# Refining a minibinder against a Salinicoccus DUF5082 protein

The target is a DUF5082 domain-containing protein from Salinicoccus, or possibly one domain of it. Its binding site is a helical surface where leucines and isoleucines lie among charged side chains.

Target sequence: MDNNELIEAEHICDRALLKVETALAHLKSAKSWGTFDMFGGGFLTSYFKTNKIEKAEKEIEQLHGELRKLNETSDDIRYALDGFEALTSLQKTLDIGLDDIYTNWKNQEHIKQNIKLLEELKDNLIELEKDLISKHA

The binder has 91 residues and faces these helices mainly with its second, third and fourth strands.

Starting design: DETPEEVMEDIADAIARRKDDDGNVRPTIEVDVEGGDSGRYKVTLNYIIVDDIVKVHLVLIDDDGDSAPMVFRVDKSKVDEITELAVEYVQ

Co-folded model of the target and the binder:
């Protein structure tokens, strides 16, 4: 396996994990603002919730770009690492979740579902990065 | 008066105590940091441990929701440098 490709895949995982963490922080903040707005709330509460959701959407779009770059790694690397198959499945679910955010971003249940999805994606990216580090450490 | 440096030292101490238990990423740490123009920050810190390598993912999120991500890699023997790096990053 080419060490330069392993190092690049590791850097892609770094960027993806940072975007997952940032998106999670924004969605968790949006969830909290939605909870405080239980009585219809002022415009400021709704503004902050919307702002957090928009920031999360931006991070998730960039995350999708990083995951696409991971899928462009060579077959030798992709077949040697157990995490790629799970990641492909999660990427498809993320695409559905991304459409759901755009359509129903004010719905607290959908915010919770996307947090859960991103946390699962985070766990899989961490395992993939551990494998990558082991291959060239 | 707590400075950002003092808060980050506590984070680094917590990380140092946890690095030798397993190879798993630790839970996110949130820290309220007062100071500067933004007033408050949220710091999330994750790390990955494989053998002698500690990789740290740090995300600083201010009150406006702007994020400043950082990734650094340290040898286990140099994990206390995370405090210095995090303190520099917050300033």
């Amino acid at each position: 396996m080419d060490n330069n490709e392993l190092i690049e895949a590791e850097h892609i995982c770094d960027r993806a994990l940072l975007k997952v963490e940032t998106a999670l922080a924004h969605l968790k903040s949006a969830k909290s603002w939605g909870t405080f707005d239980m009585f219809g709330g002022g415009f400021l509460t709704s503004y902050f919730k919307t702002n957090k959701i928009e920031k999360a959407e931006k991070e998730i779009e960039q995350l999708h770009g990083e995951l696409r770059k991971l899928n462009e790694t060579s077959d030798d690397i992709r077949y040697a690492l157990d995490g790629f198959e799970a990641l492909t499945s999660l990427q498809k679910t993320l695409d559905i979740g991304l459409d759901d955010i755009y359509t129903n971003w004010k719905n607290q249940e959908h915010i919770k579902q996307n947090i859960k999805l991103l946390e699962e994606l985070k766990d899989n990216l961490i395992e993939l990065e551990k494998d990558l580090i082991s291959k060239h450490a | 008066d707590e400075t950002p440096e003092e808060v980050m030292e506590d984070i680094a101490d917590a990380i140092a105590r946890r690095k030798d238990d397993d190879g798993n990423v630790r839970p996110t740490i949130e820290v309220d940091v007062e100071g500067g123009d933004s007033g408050r920050y949220k710091v999330t810190l994750n790390y990955i441990i494989v053998d002698d390598i500690v990789k740290v993912h740090l995300v600083l999120i201010d009150d406006d929701g702007d994020s400043a991500p950082m990734v650094f890699r340290v040898d286990k023997s140099k994990v206390d440098e995370i405090t210095e790096l995090a303190v520099e990053y917050v300033q």

Structures and outcomes alike come from computational prediction, not measurement. Each step mutates the working design, the best binder so far, and only improvements are carried forward.

## Step 1

On strand 3, lysine 55 changes to arginine and histidine 57 to tyrosine. The lysine forms salt bridges with target Glu10, Asp14 and Glu129; the histidine hydrogen-bonds to target Asp14 and rests against Leu17 and Leu18.

The pair greatly weakens predicted binding. No reliable bound arrangement emerges, so contacts cannot show which mutation is responsible.

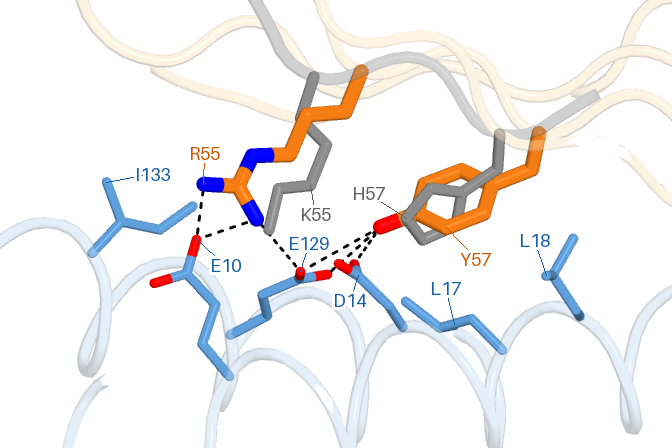
Lysine 55 to arginine and histidine 57 to tyrosine, with old side chains gray, new ones orange, and target residues including Asp14 and Glu129 blue. Here and below, any dashes link polar atoms that lie close in one sampled model; the text counts only contacts that most of the models share.

## Step 2

Threonine 44 and valine 71 both change to asparagine. The threonine, on strand 2, grazes target Glu21; the valine, on strand 4, lies against target Asp14 and Leu18.

For this binder, the pair is predicted to hinder binding. Asn44 makes only faint contacts, and Asn71 loses target Leu18. A polar amide may be a poor neighbor for that leucine.

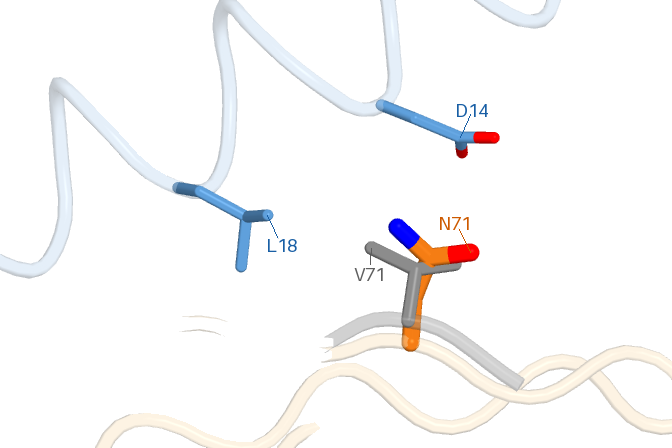
Valine 71 to asparagine, beside target Asp14 and Leu18.

## Step 3

Asparagine 46 changes to arginine and aspartate 64 to glutamate. The asparagine, on strand 2, hydrogen-bonds to target Glu21; the aspartate, in a loop, brushes the target's Lys55.

The modelled result is probably a loss in affinity. Glu64 gains a backbone hydrogen bond with that lysine. Arg46 forms a salt bridge with target Glu21 but approaches target Lys122, where repulsion may outweigh the gain.

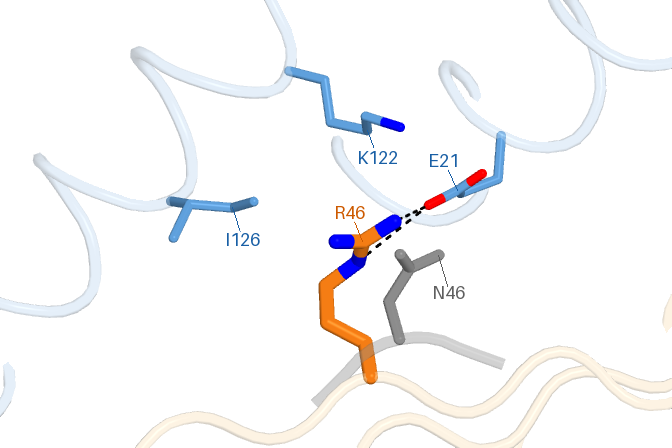
Asparagine 46 to arginine, with target Glu21, Lys122 and Ile126.

## Step 4

Valine 25, a loop residue touching target Ile126, changes to methionine. Valine 71, against target Asp14 and Leu18, changes to leucine.

Relative to the working design, the pair is expected to be about neutral for binding. Met25 has no lasting contact, and Leu71 keeps only target Asp14. Asparagine also lost the contact with target Leu18, so nonpolar character may matter more here than that particular contact.

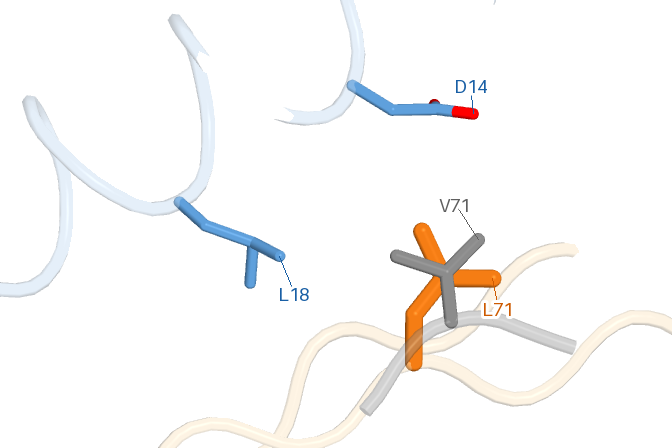
Valine 71 to leucine, beside target Asp14 and Leu18.

## Step 5

Threonine 44, grazing target Glu21, changes to isoleucine. Aspartate 75, on strand 4 without a regular target partner, changes to lysine.

The pair strengthens predicted binding, and both mutations are kept. Ile44 settles against target Glu21, and binder Lys55 gains contact with target Ile133. Isoleucine plausibly covers the glutamate's hydrocarbon stem better. Lys75 finds no partner, although its charge could help at a distance.

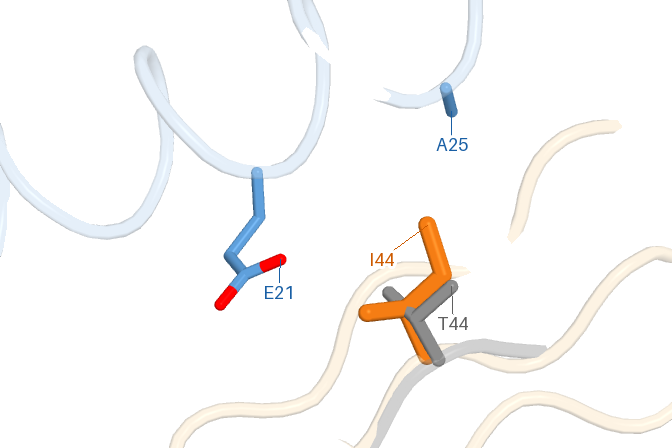
Threonine 44 to isoleucine, with target Glu21 and Ala25.

## Step 6

Isoleucine 53, on strand 3 against target Ile133, changes to glutamate. Arginine 73, on strand 4 and salt-bridged to target Glu10, changes to tyrosine.

For this binder, the pair severely hinders modelled binding. With no dependable complex to inspect, the cause is uncertain, but placing a charge beside hydrophobic target Ile133 could be costly.

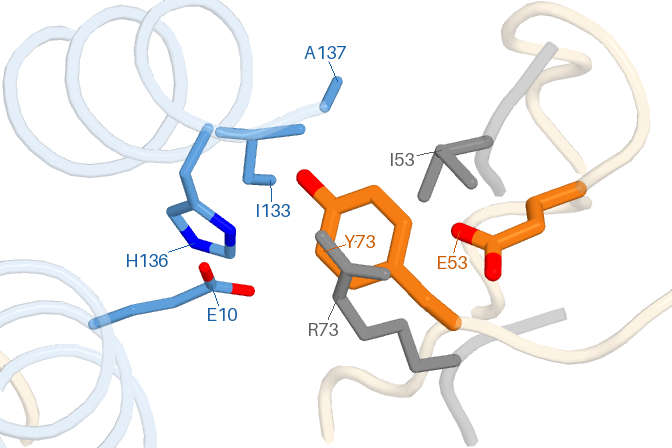
Isoleucine 53 to glutamate and arginine 73 to tyrosine, overlaid on the earlier pose near target Glu10 and Ile133.

## Step 7

Binder lysine 55, which bridges three target carboxylates, changes to isoleucine. Aspartate 64, brushing the target's own Lys55, changes to histidine.

The prediction points to a loss in affinity. Ile55 retains only target Ile133, and His64 stays peripheral. Binder Arg73 picks up salt bridges to target Asp14 and Glu129, but apparently cannot replace a lysine within that acidic cluster.

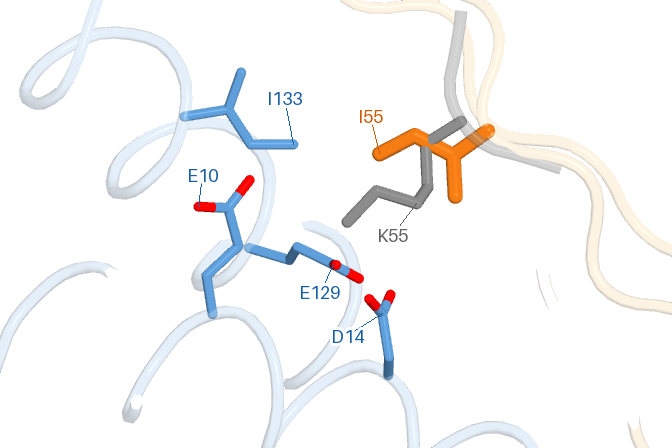
Binder lysine 55 to isoleucine, among target Glu10, Asp14, Glu129 and Ile133.

## Step 8

On strand 4, serine 67 changes to proline and arginine 73 to glutamate. The serine skims target Thr22 and Glu59; the arginine pairs with target Glu10.

Compared with the working design, the pair is computed to be roughly neutral. Pro67 rests on target Thr22, binder Gly65 gains a backbone hydrogen bond to target His26, and Glu73 faces the like charge of target Glu10. Either the effects cancel or the salt bridge contributes little.

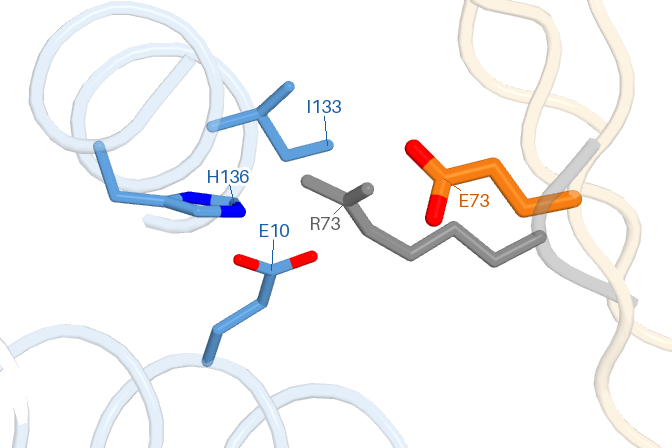
Arginine 73 to glutamate, with target Glu10, Ile133 and His136.

## Step 9

Isoleucine 48, on strand 2 against target Ile126 and Lys130, changes to leucine. Histidine 57, hydrogen-bonded to target Asp14, changes to phenylalanine.

The pair leaves predicted binding essentially unchanged. Leu48 trades target Ile126 for Glu129. Phe57 touches target Asp14, Leu17, Leu18 and Glu129 but cannot donate the hydrogen bond, so broader packing may merely offset that loss.

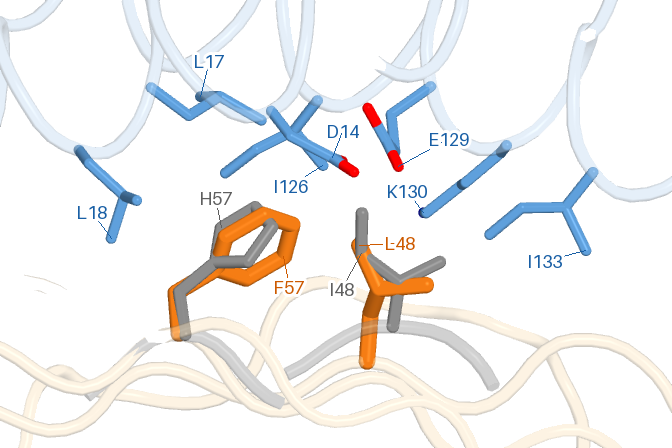
Isoleucine 48 to leucine and histidine 57 to phenylalanine, with target residues including Asp14, Leu17, Glu129 and Lys130.

## Step 10

Glutamate 30, on strand 1 with no consistent target contact, changes to aspartate. Valine 71, against target Asp14 and Leu18, changes to proline.

Here the pair is predicted to hinder binding greatly. Both positions keep their contact patterns, though binder Asp66 loses its salt bridge to target Lys55. Proline lacks a backbone amide hydrogen and may disturb the strand, which contacts alone cannot establish.

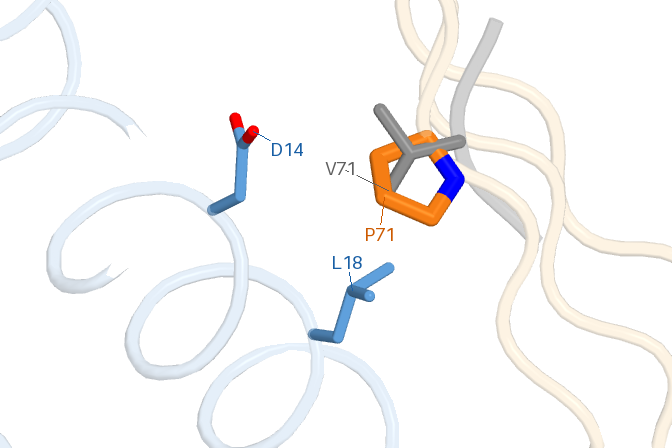
Valine 71 to proline, beside target Asp14 and Leu18.

## Step 11

Valine 25, now without a stable target contact, changes to isoleucine. Valine 50, on strand 2 against target Lys130, Ile133 and Ser134, changes to threonine.

The computed outcome is probably a loss in affinity. Ile25 remains unengaged, Thr50 loses target Ser134, and binder Lys55 loses target Ile133. Threonine resembles valine in shape, so its hydroxyl may be unwelcome beside the target's isoleucine.

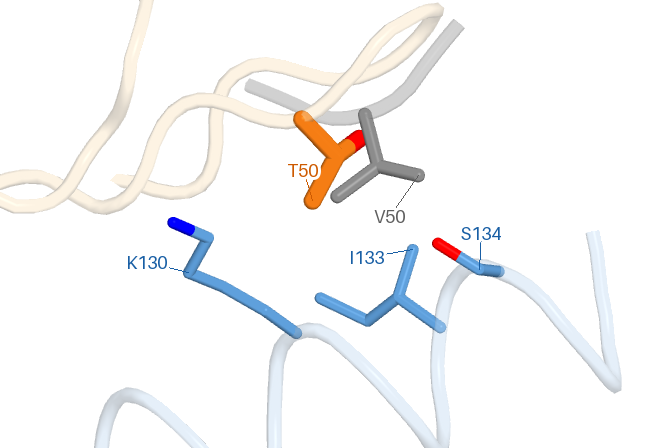
Valine 50 to threonine, with target Lys130, Ile133 and Ser134.

## Step 12

Arginine 26, a loop residue lacking a steady target partner, changes to histidine. Histidine 57, touching target Asp14, Leu17 and Leu18, changes to tryptophan.

Relative to the working design, the pair is expected to benefit binding, and both mutations are kept. His26 stays unengaged. Trp57 covers target Asp14, Leu17, Leu18 and Glu129 while preserving the hydrogen bond to Asp14. Its indole appears to combine phenylalanine's packing with histidine's donor ability.

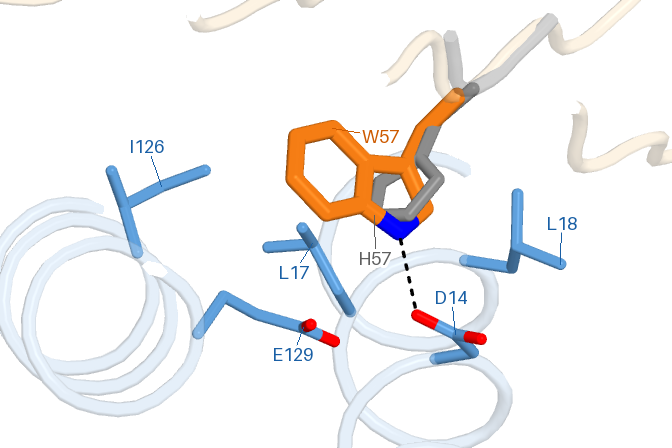
Histidine 57 to tryptophan, among target Asp14, Leu17, Leu18 and Glu129.

## Step 13

Leucine 58 and aspartate 64 both change to glutamate. The leucine, on strand 3, scarcely reaches target Leu18; the aspartate skims target Asn51, Lys52 and Lys55.

The pair sharply weakens predicted binding, leaving no convincing complex. Because side chains alternate along a strand, Leu58 probably faces the binder's core, where a charge could disrupt folding.

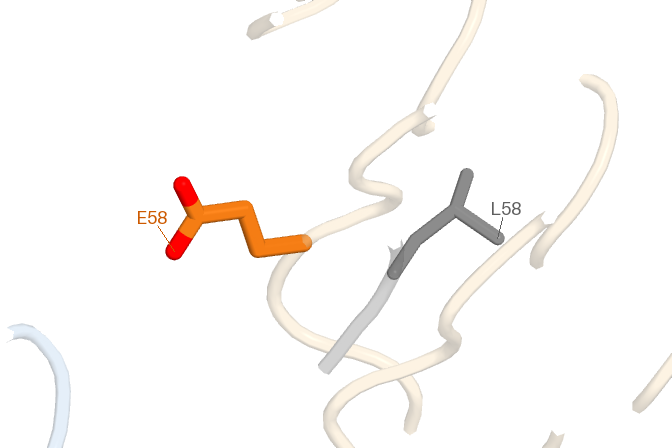
Leucine 58 to glutamate, overlaid on the earlier pose, with no target residue near enough to draw.

## Step 14

Asparagine 24, in a loop grazing target Lys130, changes to arginine. Aspartate 64, at the interface rim, again changes to glutamate.

For this binder, the pair is modelled as roughly binding-neutral. Arg24 holds no contact, and Glu64 only brushes target Lys52 and Lys55. This apparent tolerance of Glu64 implicates its partner mutations in steps 3 and 13.

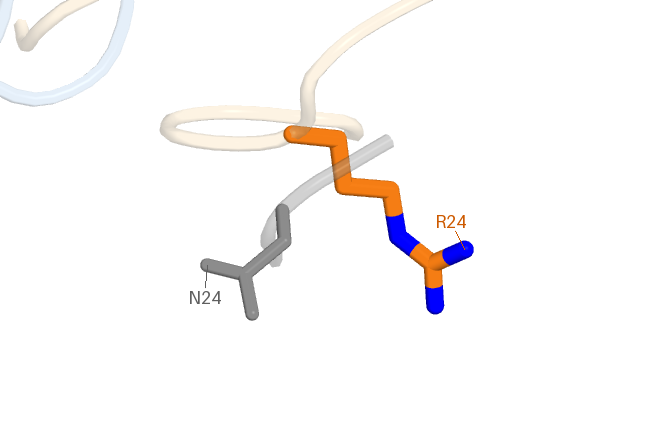
Asparagine 24 to arginine, with the old binder overlaid on the new pose and no target residue near enough to draw.

## Step 15

Asparagine 46, now hydrogen-bonded to target Glu21 and Lys122, changes to glycine. Methionine 70, on strand 4 and just reaching target Leu18, changes to alanine.

The prediction suggests a large loss in affinity. Gly46 loses both bonds, Ala70 stays marginal, and binder Trp57 switches its hydrogen bond from target Asp14 to Glu21. Losing a polar anchor may be responsible, although either truncation could also loosen the fold.

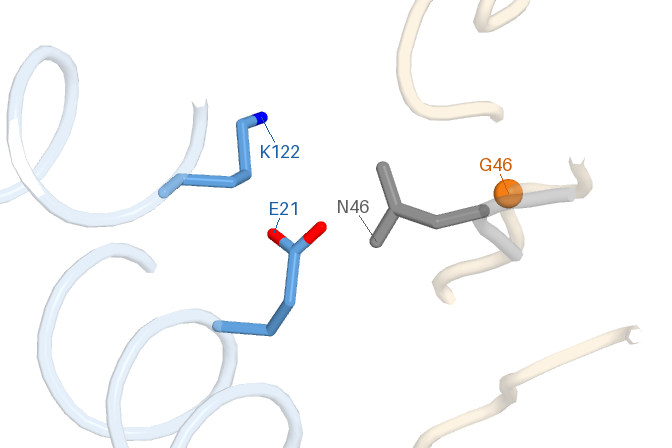
Asparagine 46 to glycine, with target Glu21 and Lys122.

## Step 16

Isoleucine 48, now resting only on target Lys130, changes to leucine. Arginine 73, paired with target Glu10, changes to glutamate.

Against the working design, the pair is predicted to be beneficial, and both mutations are kept. Leu48 spans target Ile126, Glu129 and Lys130, while Glu73 hydrogen-bonds to target His136 despite nearby Glu10. Each mutation appeared earlier in a neutral pair, so the gain may depend on their combination or on binder Trp57.

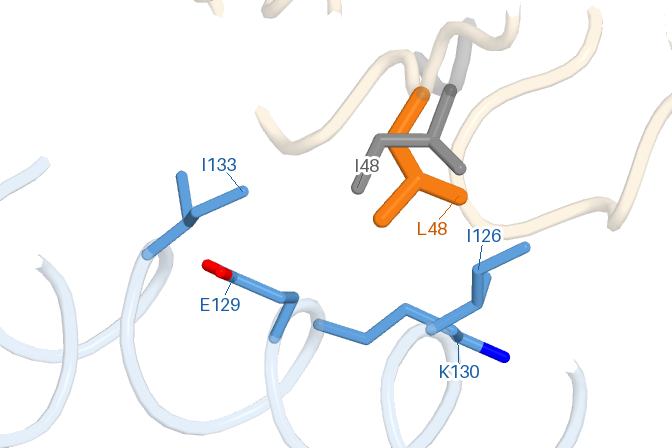
Isoleucine 48 to leucine, with target Ile126, Glu129, Lys130 and Ile133.

## What the target wants from a binder

The best design combines His26, Ile44, Leu48, Trp57, Glu73 and Lys75. It is predicted to bind far better than the start, with a confidently modelled interface.

Final design: DETPEEVMEDIADAIARRKDDDGNVHPTIEVDVEGGDSGRYKVILNYLIVDDIVKVWLVLIDDDGDSAPMVFEVKKSKVDEITELAVEYVQ

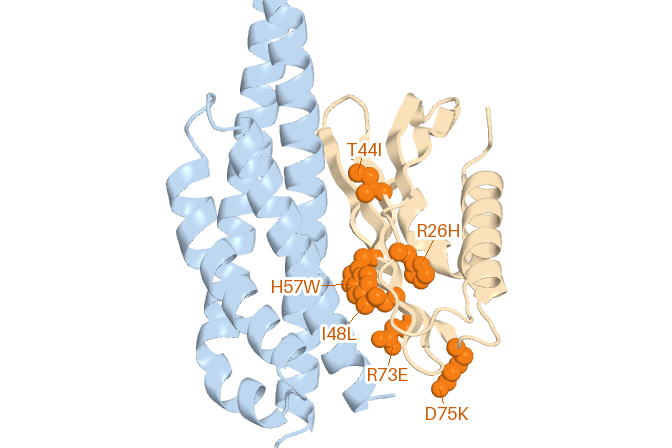
The final complex, with the target pale blue, the binder pale orange, and side chains that differ from the start as orange spheres.

The predictions favor three anchors on the binder: Lys55 among target Glu10, Asp14 and Glu129; Trp57, a large aromatic donor, over target Asp14 and Leu17; and Asn46, a neutral amide, at target Glu21. Around them they favor nonpolar side chains: Ile44 against target Glu21, Leu48 against target Ile126, Val50 and Ile53 around target Ile133, and Val71 beside target Leu18. Binder position 73 tolerates either charge.

They argue against arginine or glycine at binder position 46, polar groups at 50 and 71, glutamate at 53 or 58, replacing the lysine at 55, and proline at 71. Because every step changes two residues, these individual preferences remain inferences.